# Swaps in a nanobody against a nucleotidyltransferase substrate binding protein

A lone tyrosine is the only aromatic residue in this helical site, among amides, charged groups and aliphatic side chains. The target is a nucleotidyltransferase substrate binding protein from Bacteroidota, and the binder is a nanobody. All structures and effects on binding here come from prediction, and none from laboratory measurement.

Target sequence: MENEDIRWVQRFNNFNKALNSLGVAIEEFREDENDEIVKVGMIKFFEMTYELAWNTMKDYYENQGETGIQGSKDAIKLSFTRGLITDAQKWFDMVDSRKLSVHTYDEDTANEVAKDIVDTYYNLFIQLQTRLQLEKLSS

Starting nanobody: QVQLAESGGGLVQPGGSLRLSCSASGGTSGLQSMGWYRQAPGKQRELVASIAVRVPGGTNYADSVKGRFTISRDNVEKRVYLEMNNLKPEDTAVYYCNAIDVDGQYWGQGTQVTVSS

The two are predicted to dock like this:
């Protein structure tokens, strides 16, 4: 079966693994939000999941013949335009949070990024997963 | 391996209501989301509603059912509900429960919903 050999599907499988690790980290973080090691770990899994998410979008559309996807904003814009995702502004907010996440030594920055991951970004990744699982079935 | 069981389908008149239930059993500790899809004869399976399992919120609805259908879940058990109100003939379909984990997705056997006079 050729689905496992398709680049976007391979990327999607790695995205699913990172998303699972992020989900576990979120559950641990919600149990003790003062645990700095857990918070930093959750932010790291967010970074990994984010990178795999937009690269999965990119690979998905390149498999359909698209060209000119040169970064995460391009992938997000095309995905919104084509209906793969719906909350484009929230995805763009995530781009900004990804940039901020390298400054986790600043407690206010880490807390803001952590809050947004739990409140918003994890659910965006879940919605993407749901949509791409259906596309994988249809392929 | 996750096993899904649906219930609550049936025959209802236009404007009526039904409530679907789905329970997940087996290796459910890794579930990330659950949801409902439907398929009418000769049509593709389409999302009706989904809900994230690990955090509050995270609901998603098809435009055709917004304001009429509500997805909810039991936080303690891996069970989801679809409350369907103001049913229309175009809602007639087999409704499938769906669950997603890191390894893929799982489907129930489906339950028939028929909206007819």
């Amino acid at each position: 079966m050729e689905n496992e050999d398709i680049r976007w599907v391979q990327r999607f499988n790695n995205f699913n693994k990172a998303l699972n690790s992020l989900g576990v980290a979120i559950e641990e973080f919600r149990e003790d939000e003062n645990d700095e090691i857990v918070k930093v770990g959750m932010i790291k899994f967010f970074e990994m999941t984010y990178e795999l998410a937009w690269n999965t979008m990119k690979d998905y559309y390149e498999n359909q013949g698209e060209t000119g996807i040169q970064g995460s904003k391009d992938a997000i814009k095309l995905s919104f335009t084509r209906g793969l995702i719906t909350d484009a502004q929230k995805w763009f907010d995530m781009v900004d949070s990804r940039k901020l996440s390298v400054h986790t030594y600043d407690e206010d920055t880490a807390n803001e990024v952590a809050k947004d991951i739990v409140d918003t970004y994890y659910n965006l990744f879940i919605q993407l997963q749901t949509r791409l699982q259906l596309e994988k079935l249809s392929s | 391996q996750v096993q899904l069981a649906e219930s609550g389908g049936g025959l209802v008149q236009p404007g009526g209501s039904l409530r679907l239930s789905c329970s997940a059993s087996g290796g459910t500790s890794g579930l990330q989301s659950m949801g409902w899809y439907r398929q009418a004869p000769g049509k593709q399976r389409e999302l009706v509603a989904s809900i994230a399992v690990r955090v509050p919120g995270g609901t998603n609805y098809a435009d055709s059912v917004k304001g009429r259908f509500t997805i909810s879940r039991d936080n303690v058990e891996k069970r989801v509900y679809l409350e369907m109100n103001n049913l229309k003939p175009e809602d007639t379909a087999v409704y499938y429960c769906n669950a997603i984990d890191v390894d893929g997705q799982y489907w129930g056997q489906g339950t028939q919903v028929t909206v007819s006079s």

Numbering is sequential along each chain, with no antibody scheme. Each round makes swaps in the parent, the best design so far, and is compared with it.

## Round 1: Q32H + G104Y + Q105S

The binder's Q32, in CDR1, hydrogen-bonds to target Q129. In CDR3, G104 grazes target Q133, while Q105 lies against that residue and bonds to its backbone.

The variant ranks far worse. It has no reliable docked position, and the loss cannot be assigned to any one swap.

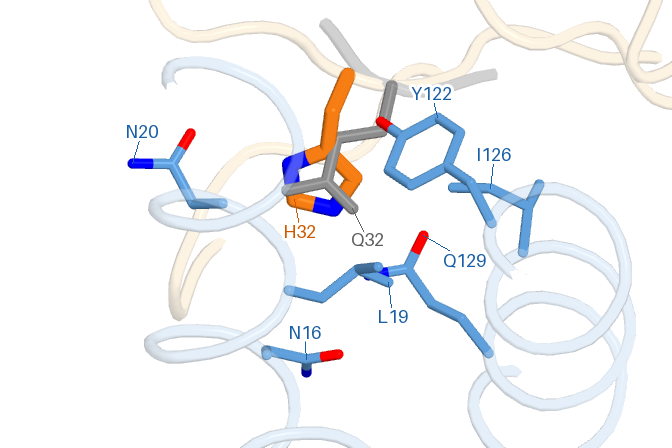
Q32H near target N16, N20, Y122 and Q129, with the old side chain gray, the new one orange and target residues blue. Throughout, dashed lines are the polar contacts of just the one model drawn; only those that persist from model to model count as bonds in the text.

## Round 2: G104D

This swap adds an acidic side chain to CDR3, where glycine only brushes target Q133.

Predicted binding is sharply reduced, and the complex no longer settles into a dependable arrangement. The loop may need glycine's backbone freedom, or may lack room for a side chain.

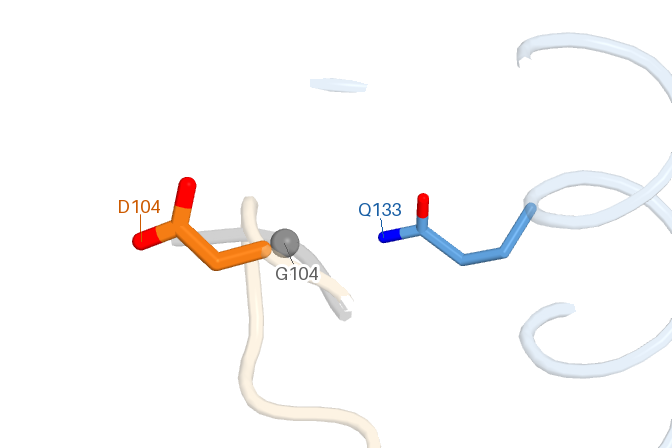
G104D beside target Q133, with the variant laid onto the parent's pose.

## Round 3: D101E

D101 of CDR3 makes marginal contact with target Q129. Glutamate keeps the charge and adds a methylene.

The modelled interaction gets weaker. E101 finds no consistent partner, and the binder's Q105 loses its bond to the backbone of target Q133. That effect further along CDR3 suggests aspartate helps shape the loop.

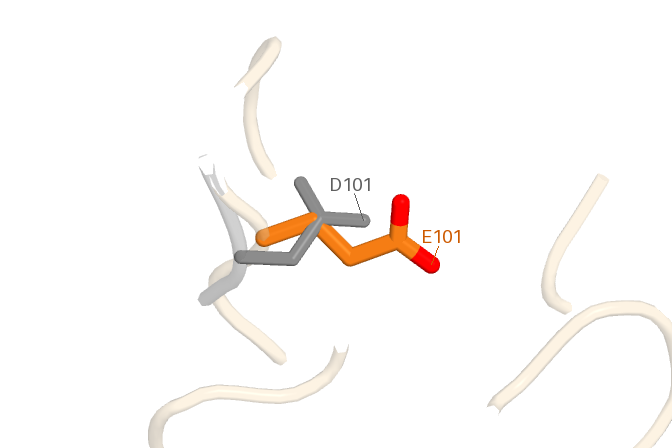
D101E, with no target residue close enough to be drawn.

## Round 4: Q32W + V102T

In the parent, Q32 bonds to target Q129, and V102 of CDR3 rests on target N16, K17 and N20.

The pair is predicted to be strongly deleterious, with no trustworthy placement of the nanobody. Tryptophan may be too bulky, or threonine too polar, but the effects are not separated.

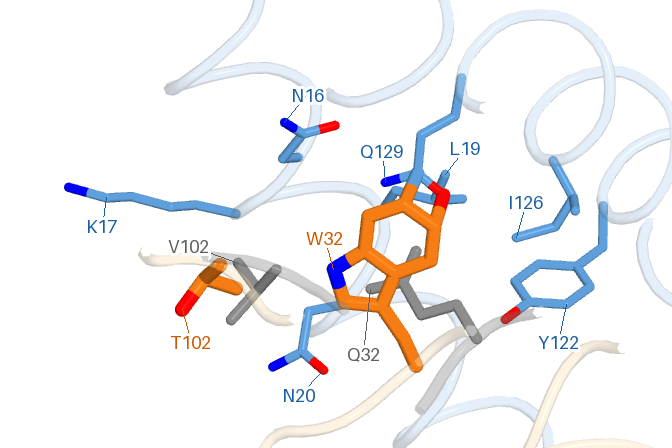
Q32W + V102T among target N16, K17, N20, Y122 and Q129.

## Round 5: G30P + G58S + G104V

Three binder glycines change, each only skimming the target: G30 of CDR1 at N20, G58 of CDR2 at N123, and G104 at Q133.

This design ranks far below the parent. S58 gains a hydrogen bond to target N123, but P30 and V104 make no lasting contact, and the binder's Q105 loses its bond to the target backbone. Replacing G104 is a plausible cause, given round 2, though proline may also constrain CDR1.

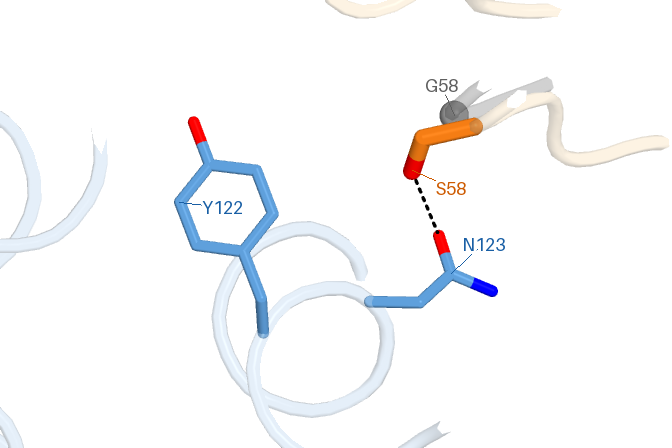
G58S near target Y122 and N123, with the parent laid onto the new pose.

## Round 6: R54S + G58Y + D101E

R54 of CDR2 hydrogen-bonds to target N20, lies across G23 and E27, and forms a salt bridge with E27. The binder's G58 and D101 lightly touch target N123 and Q129, respectively.

The variant is predicted to bind more weakly. The nanobody shifts, with S54 only grazing target E27 and Y122, and E101 disengaged. Y58 leans on target R30, V118 and Y122, bonding to R30 and the V118 backbone. The binder's Q32, Y37 and R45 also gain contacts. These gains apparently fail to offset losing the arginine and adding D101E, which is unfavorable alone.

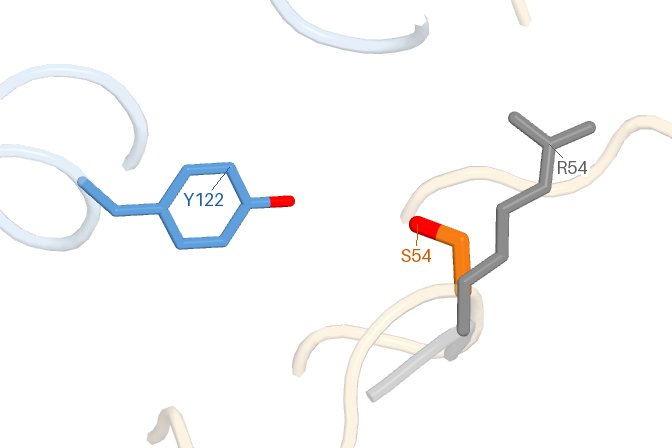
R54S near target Y122, with the parent laid onto the new pose.

## Round 7: R54W + D101Y

Aromatic rings replace the binder's R54, which reaches target N20, G23 and E27, and D101, at the fringe of target Q129.

The modelled interaction gets much weaker, and no credible binding geometry emerges. Tryptophan cannot make the salt bridge and tyrosine may disturb CDR3, so either could be responsible.

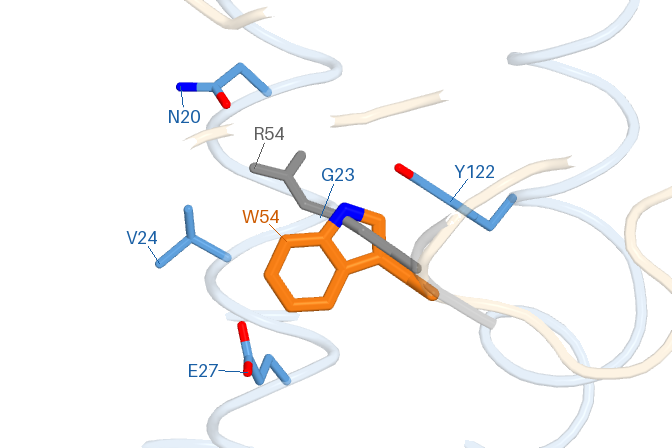
R54W beside target N20, G23, V24, E27 and Y122.

## Round 8: R54K + V55I + P56K

Three consecutive CDR2 residues change. R54 pairs with target E27 and bonds to N20, V55 sits against target Y122, and P56 against target R30.

Predicted binding is greatly reduced, leaving the docking uncertain. Lysine keeps the charge at 54 but lacks arginine's flat, hydrogen-bonding head, and K56 could be repelled by target R30. Neither explanation is tested alone.

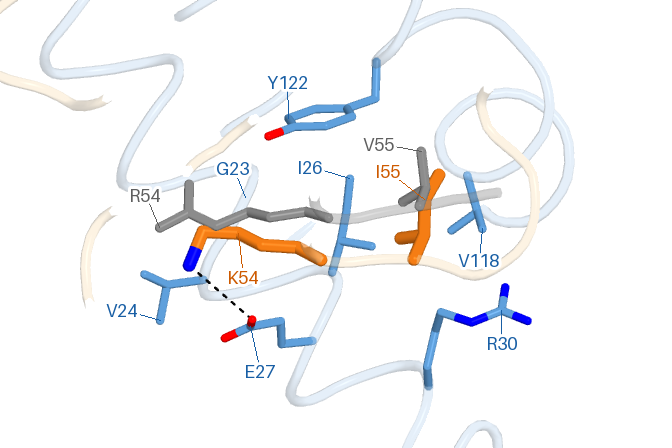
R54K + V55I near target G23, I26, E27, R30 and Y122.

## Round 9: R54E + P56R

The binder's R54, salt-bridged to target E27, becomes acidic. P56, which rests on target R30, becomes basic.

The result ranks much worse, with no well-defined complex. In the parent's orientation, both new side chains would face a like charge, making repulsion a likely reason.

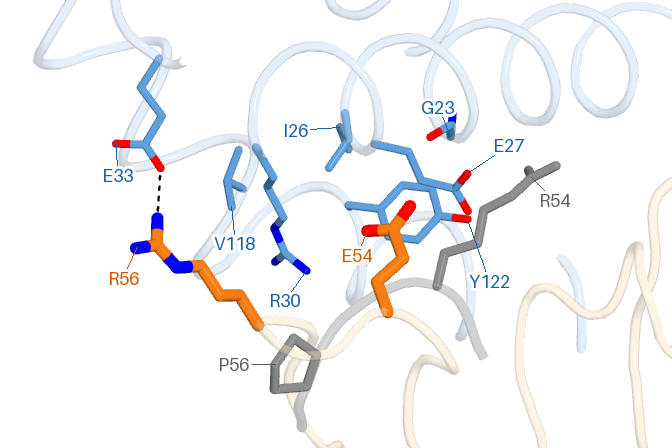
R54E + P56R near target G23, E27, R30 and Y122.

## Round 10: G104M

A flexible, nonpolar side chain replaces the CDR3 glycine at the edge of target Q133.

The swap is predicted to be highly deleterious, and the nanobody cannot be placed with confidence. Aspartate and methionine differ chemically yet fare alike, which points to a need for glycine itself.

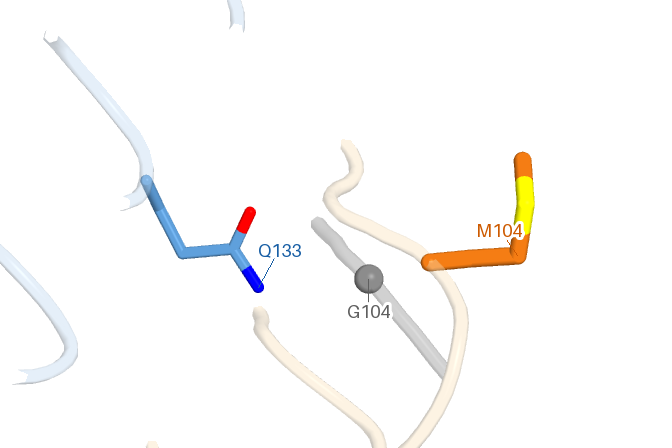
G104M next to target Q133.

## Round 11: V55L

V55 of CDR2 lies against target Y122. Leucine is also nonpolar but reaches farther.

Predicted binding is improved, and this variant becomes the parent. L55 keeps Y122 and extends to target I26, R30 and V118. It probably covers more of the greasy patch formed by these residues, including the arginine's aliphatic stem.

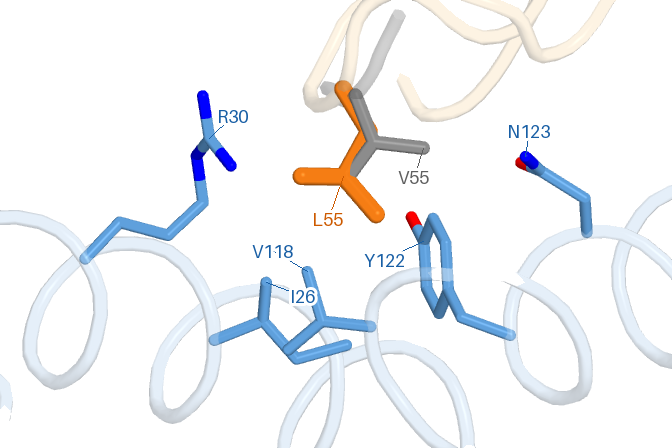
V55L among target I26, R30, V118, Y122 and N123.

## Round 12: L55V + G58L

The binder's L55 spans target I26, R30, V118 and Y122, while G58 just reaches target N123.

This variant is predicted to bind much more weakly. V55 retains only Y122, although L58 settles against target N123 and framework W107 picks up target L134. Undoing round 11 probably explains part of the drop, but the contacts do not account for its size.

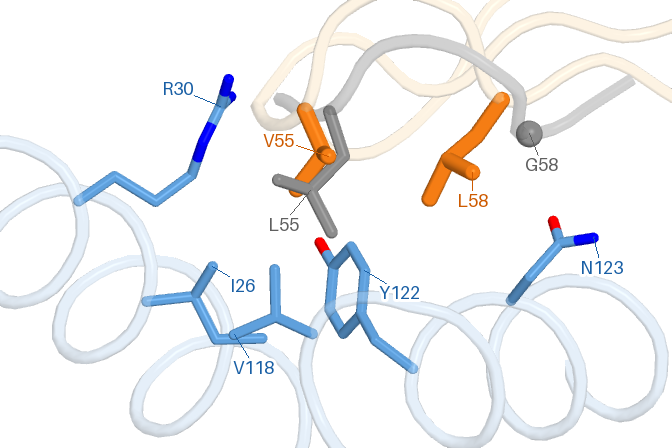
L55V + G58L near target I26, R30, V118, Y122 and N123.

## Round 13: S33T + L55V + P56A

S33 of CDR1 skims target I126 and T130. In CDR2, L55 covers the patch around target Y122, and P56 now only brushes target R30 and N123.

The combination ranks far worse. T33 bonds to target Q129, V55 meets target G23, I26 and Y122, and the A56 backbone bonds to target R30. The binder's Q32 trades target Q129 for the N16 backbone, and V102 loses target N16. Framework Y37 and R45 gain target T130 and L134, respectively. These mixed changes offer no clear cause.

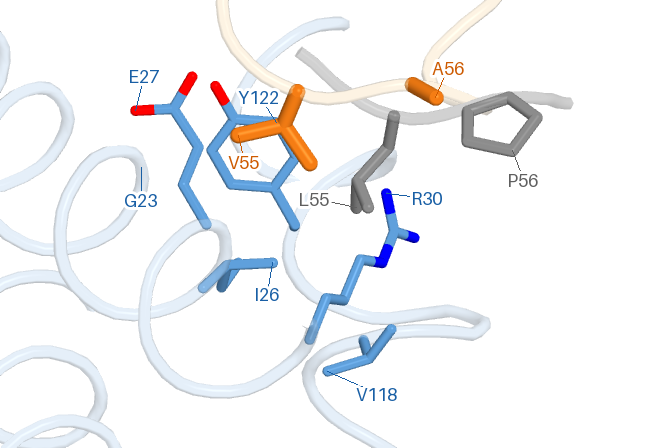
L55V + P56A near target G23, I26, R30, V118 and Y122.

## Round 14: S33T + D103Y

The binder's S33 lightly touches target I126 and T130, and D103 of CDR3 has no regular partner on the target.

Predicted binding is reduced. T33 only grazes target I126, Q129 and T130, and Y103 stays out of contact. An indirect effect on CDR3 is possible, but the contacts leave the result unexplained.

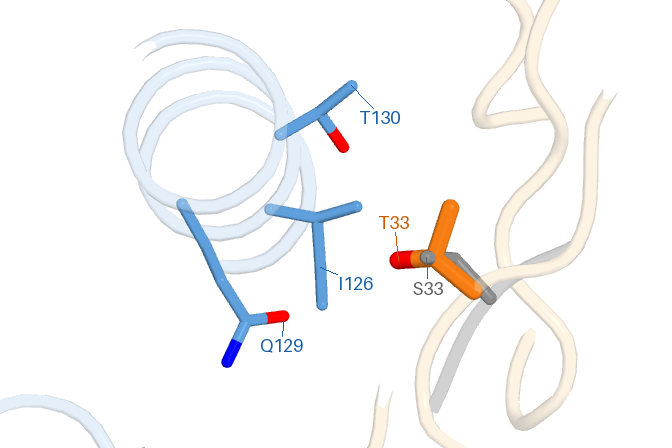
S33T near target I126, Q129 and T130.

## Round 15: S33T + P56A + Q105S

In the parent, S33 is at the margin of target I126 and T130, and P56 at that of target R30 and N123. Q105 rests on target Q133 and bonds to its backbone.

The modelled interaction gets stronger, and all three swaps are carried forward. T33 bonds to target Q129, A56 meets target Y122, and S105 bonds to target Q133. The binder's Q32 gains the backbone of target N16, and framework R45 gains target L134 and L137, while L55 withdraws from the patch it had covered.

Short hydroxyl side chains may let the nanobody sit differently against the target's glutamines. Round 13 also contains S33T + P56A, so that pair is no guarantee, and no single swap earns the credit.

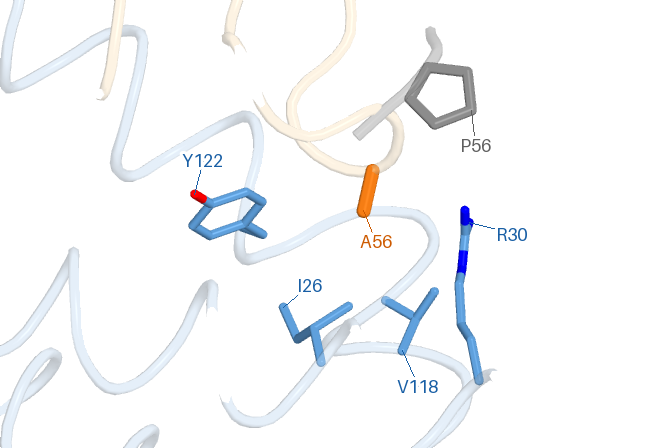
P56A near target I26, R30, V118 and Y122, with the parent laid onto the new pose.

## Round 16: L55V + G58L

In this parent, L55 makes only glancing contact with target R30, and G58 with target N123.

The pair is predicted to be beneficial and passes into the new parent. V55 nestles against target G23, I26 and Y122, L58 covers target Y122 and N123, and the binder's N98 gains target Q133. In exchange, binder A52, A56 and G57 release target I126, Y122 and N123, respectively.

These same swaps rank far worse in round 12. The likely difference is that round 15 has already displaced L55, so shortening it costs little, and the repositioned loop can bring L58 onto the tyrosine.

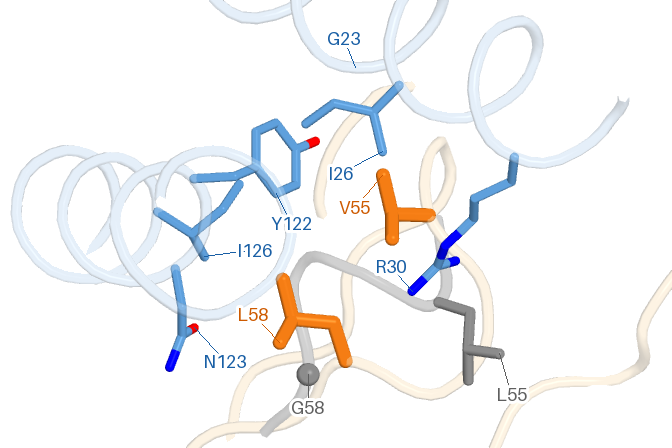
L55V + G58L among target G23, I26, R30, Y122, N123 and I126.

## Round 17: T33S + A52L

The binder's T33 hydrogen-bonds to target Q129, and A52 of CDR2 just reaches target Y122.

The variant ranks much worse, and the parent stays. The nanobody shifts, bringing L52 and L58 onto target G23, V55 onto target V24, and Y37 onto target T130. S33 loses steady contact, Q32 loses its bonds to target N16 and Q129, and R54 its bond to target N20. Leucine's bulk may push the binder out of register, though losing threonine's methyl could contribute.

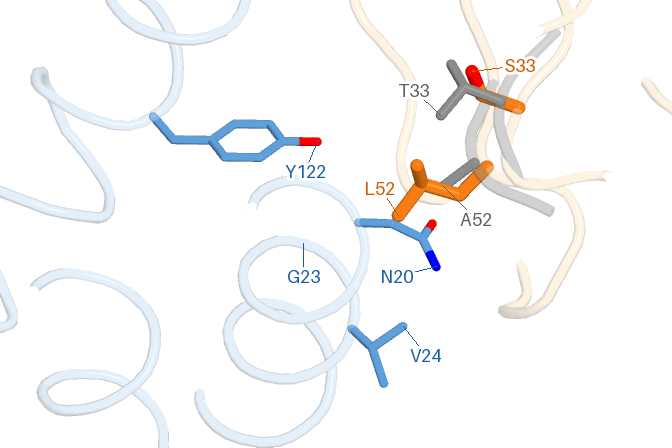
A52L + T33S near target N20, G23, V24 and Y122, with the parent laid onto the new pose.

## The best design

The round 16 design is the best overall. It differs from the start by S33T + P56A + G58L + Q105S and ranks far better, with a confidently predicted interface.

Final nanobody: QVQLAESGGGLVQPGGSLRLSCSASGGTSGLQTMGWYRQAPGKQRELVASIAVRVAGLTNYADSVKGRFTISRDNVEKRVYLEMNNLKPEDTAVYYCNAIDVDGSYWGQGTQVTVSS

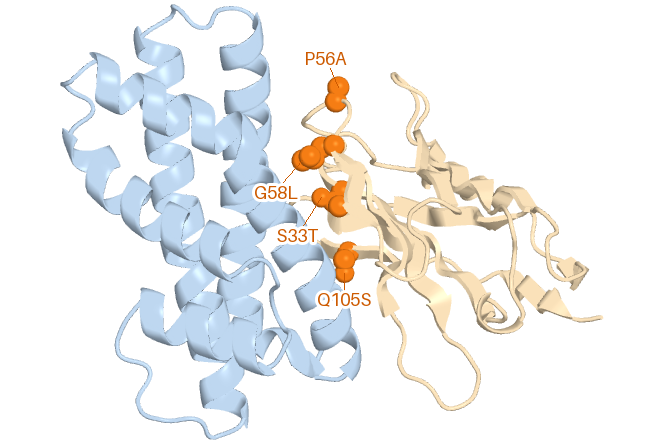
The whole final complex, with the target pale blue, the binder pale orange and side chains that differ from the start as orange spheres.

## What this target wants

The predictions favor aliphatic side chains around target Y122. The binder's V55 covers it along with target G23 and I26, and L58 spans it and target N123. The preferred size at these positions depends on the other swaps present.

The target's amides favor hydrogen-bonding partners. Binder Q32 reaches target Q129 and the backbone at N16 and N20, T33 bonds to target Q129, S105 to target Q133, and framework N60 to target N123 and Q127. Binder R54 bonds to target N20 and lies over G23 and V24, without its original salt bridge. Every variant replacing it ranks worse, though always with other swaps.

Packing completes the modelled interface. In CDR3, I100 lies on target Q129 and Q133, N98 on target Q133, and V102 on target N20. Framework Y37, R45 and W107 cover target L134 and L137, and L47 meets target T130.

The predictions most clearly disfavor replacing the binder's G104 or lengthening D101, although both barely meet the target in the starting design. With less certainty, they argue against positive charge at binder position 56, near target R30, and against bulk at binder positions 32 and 52.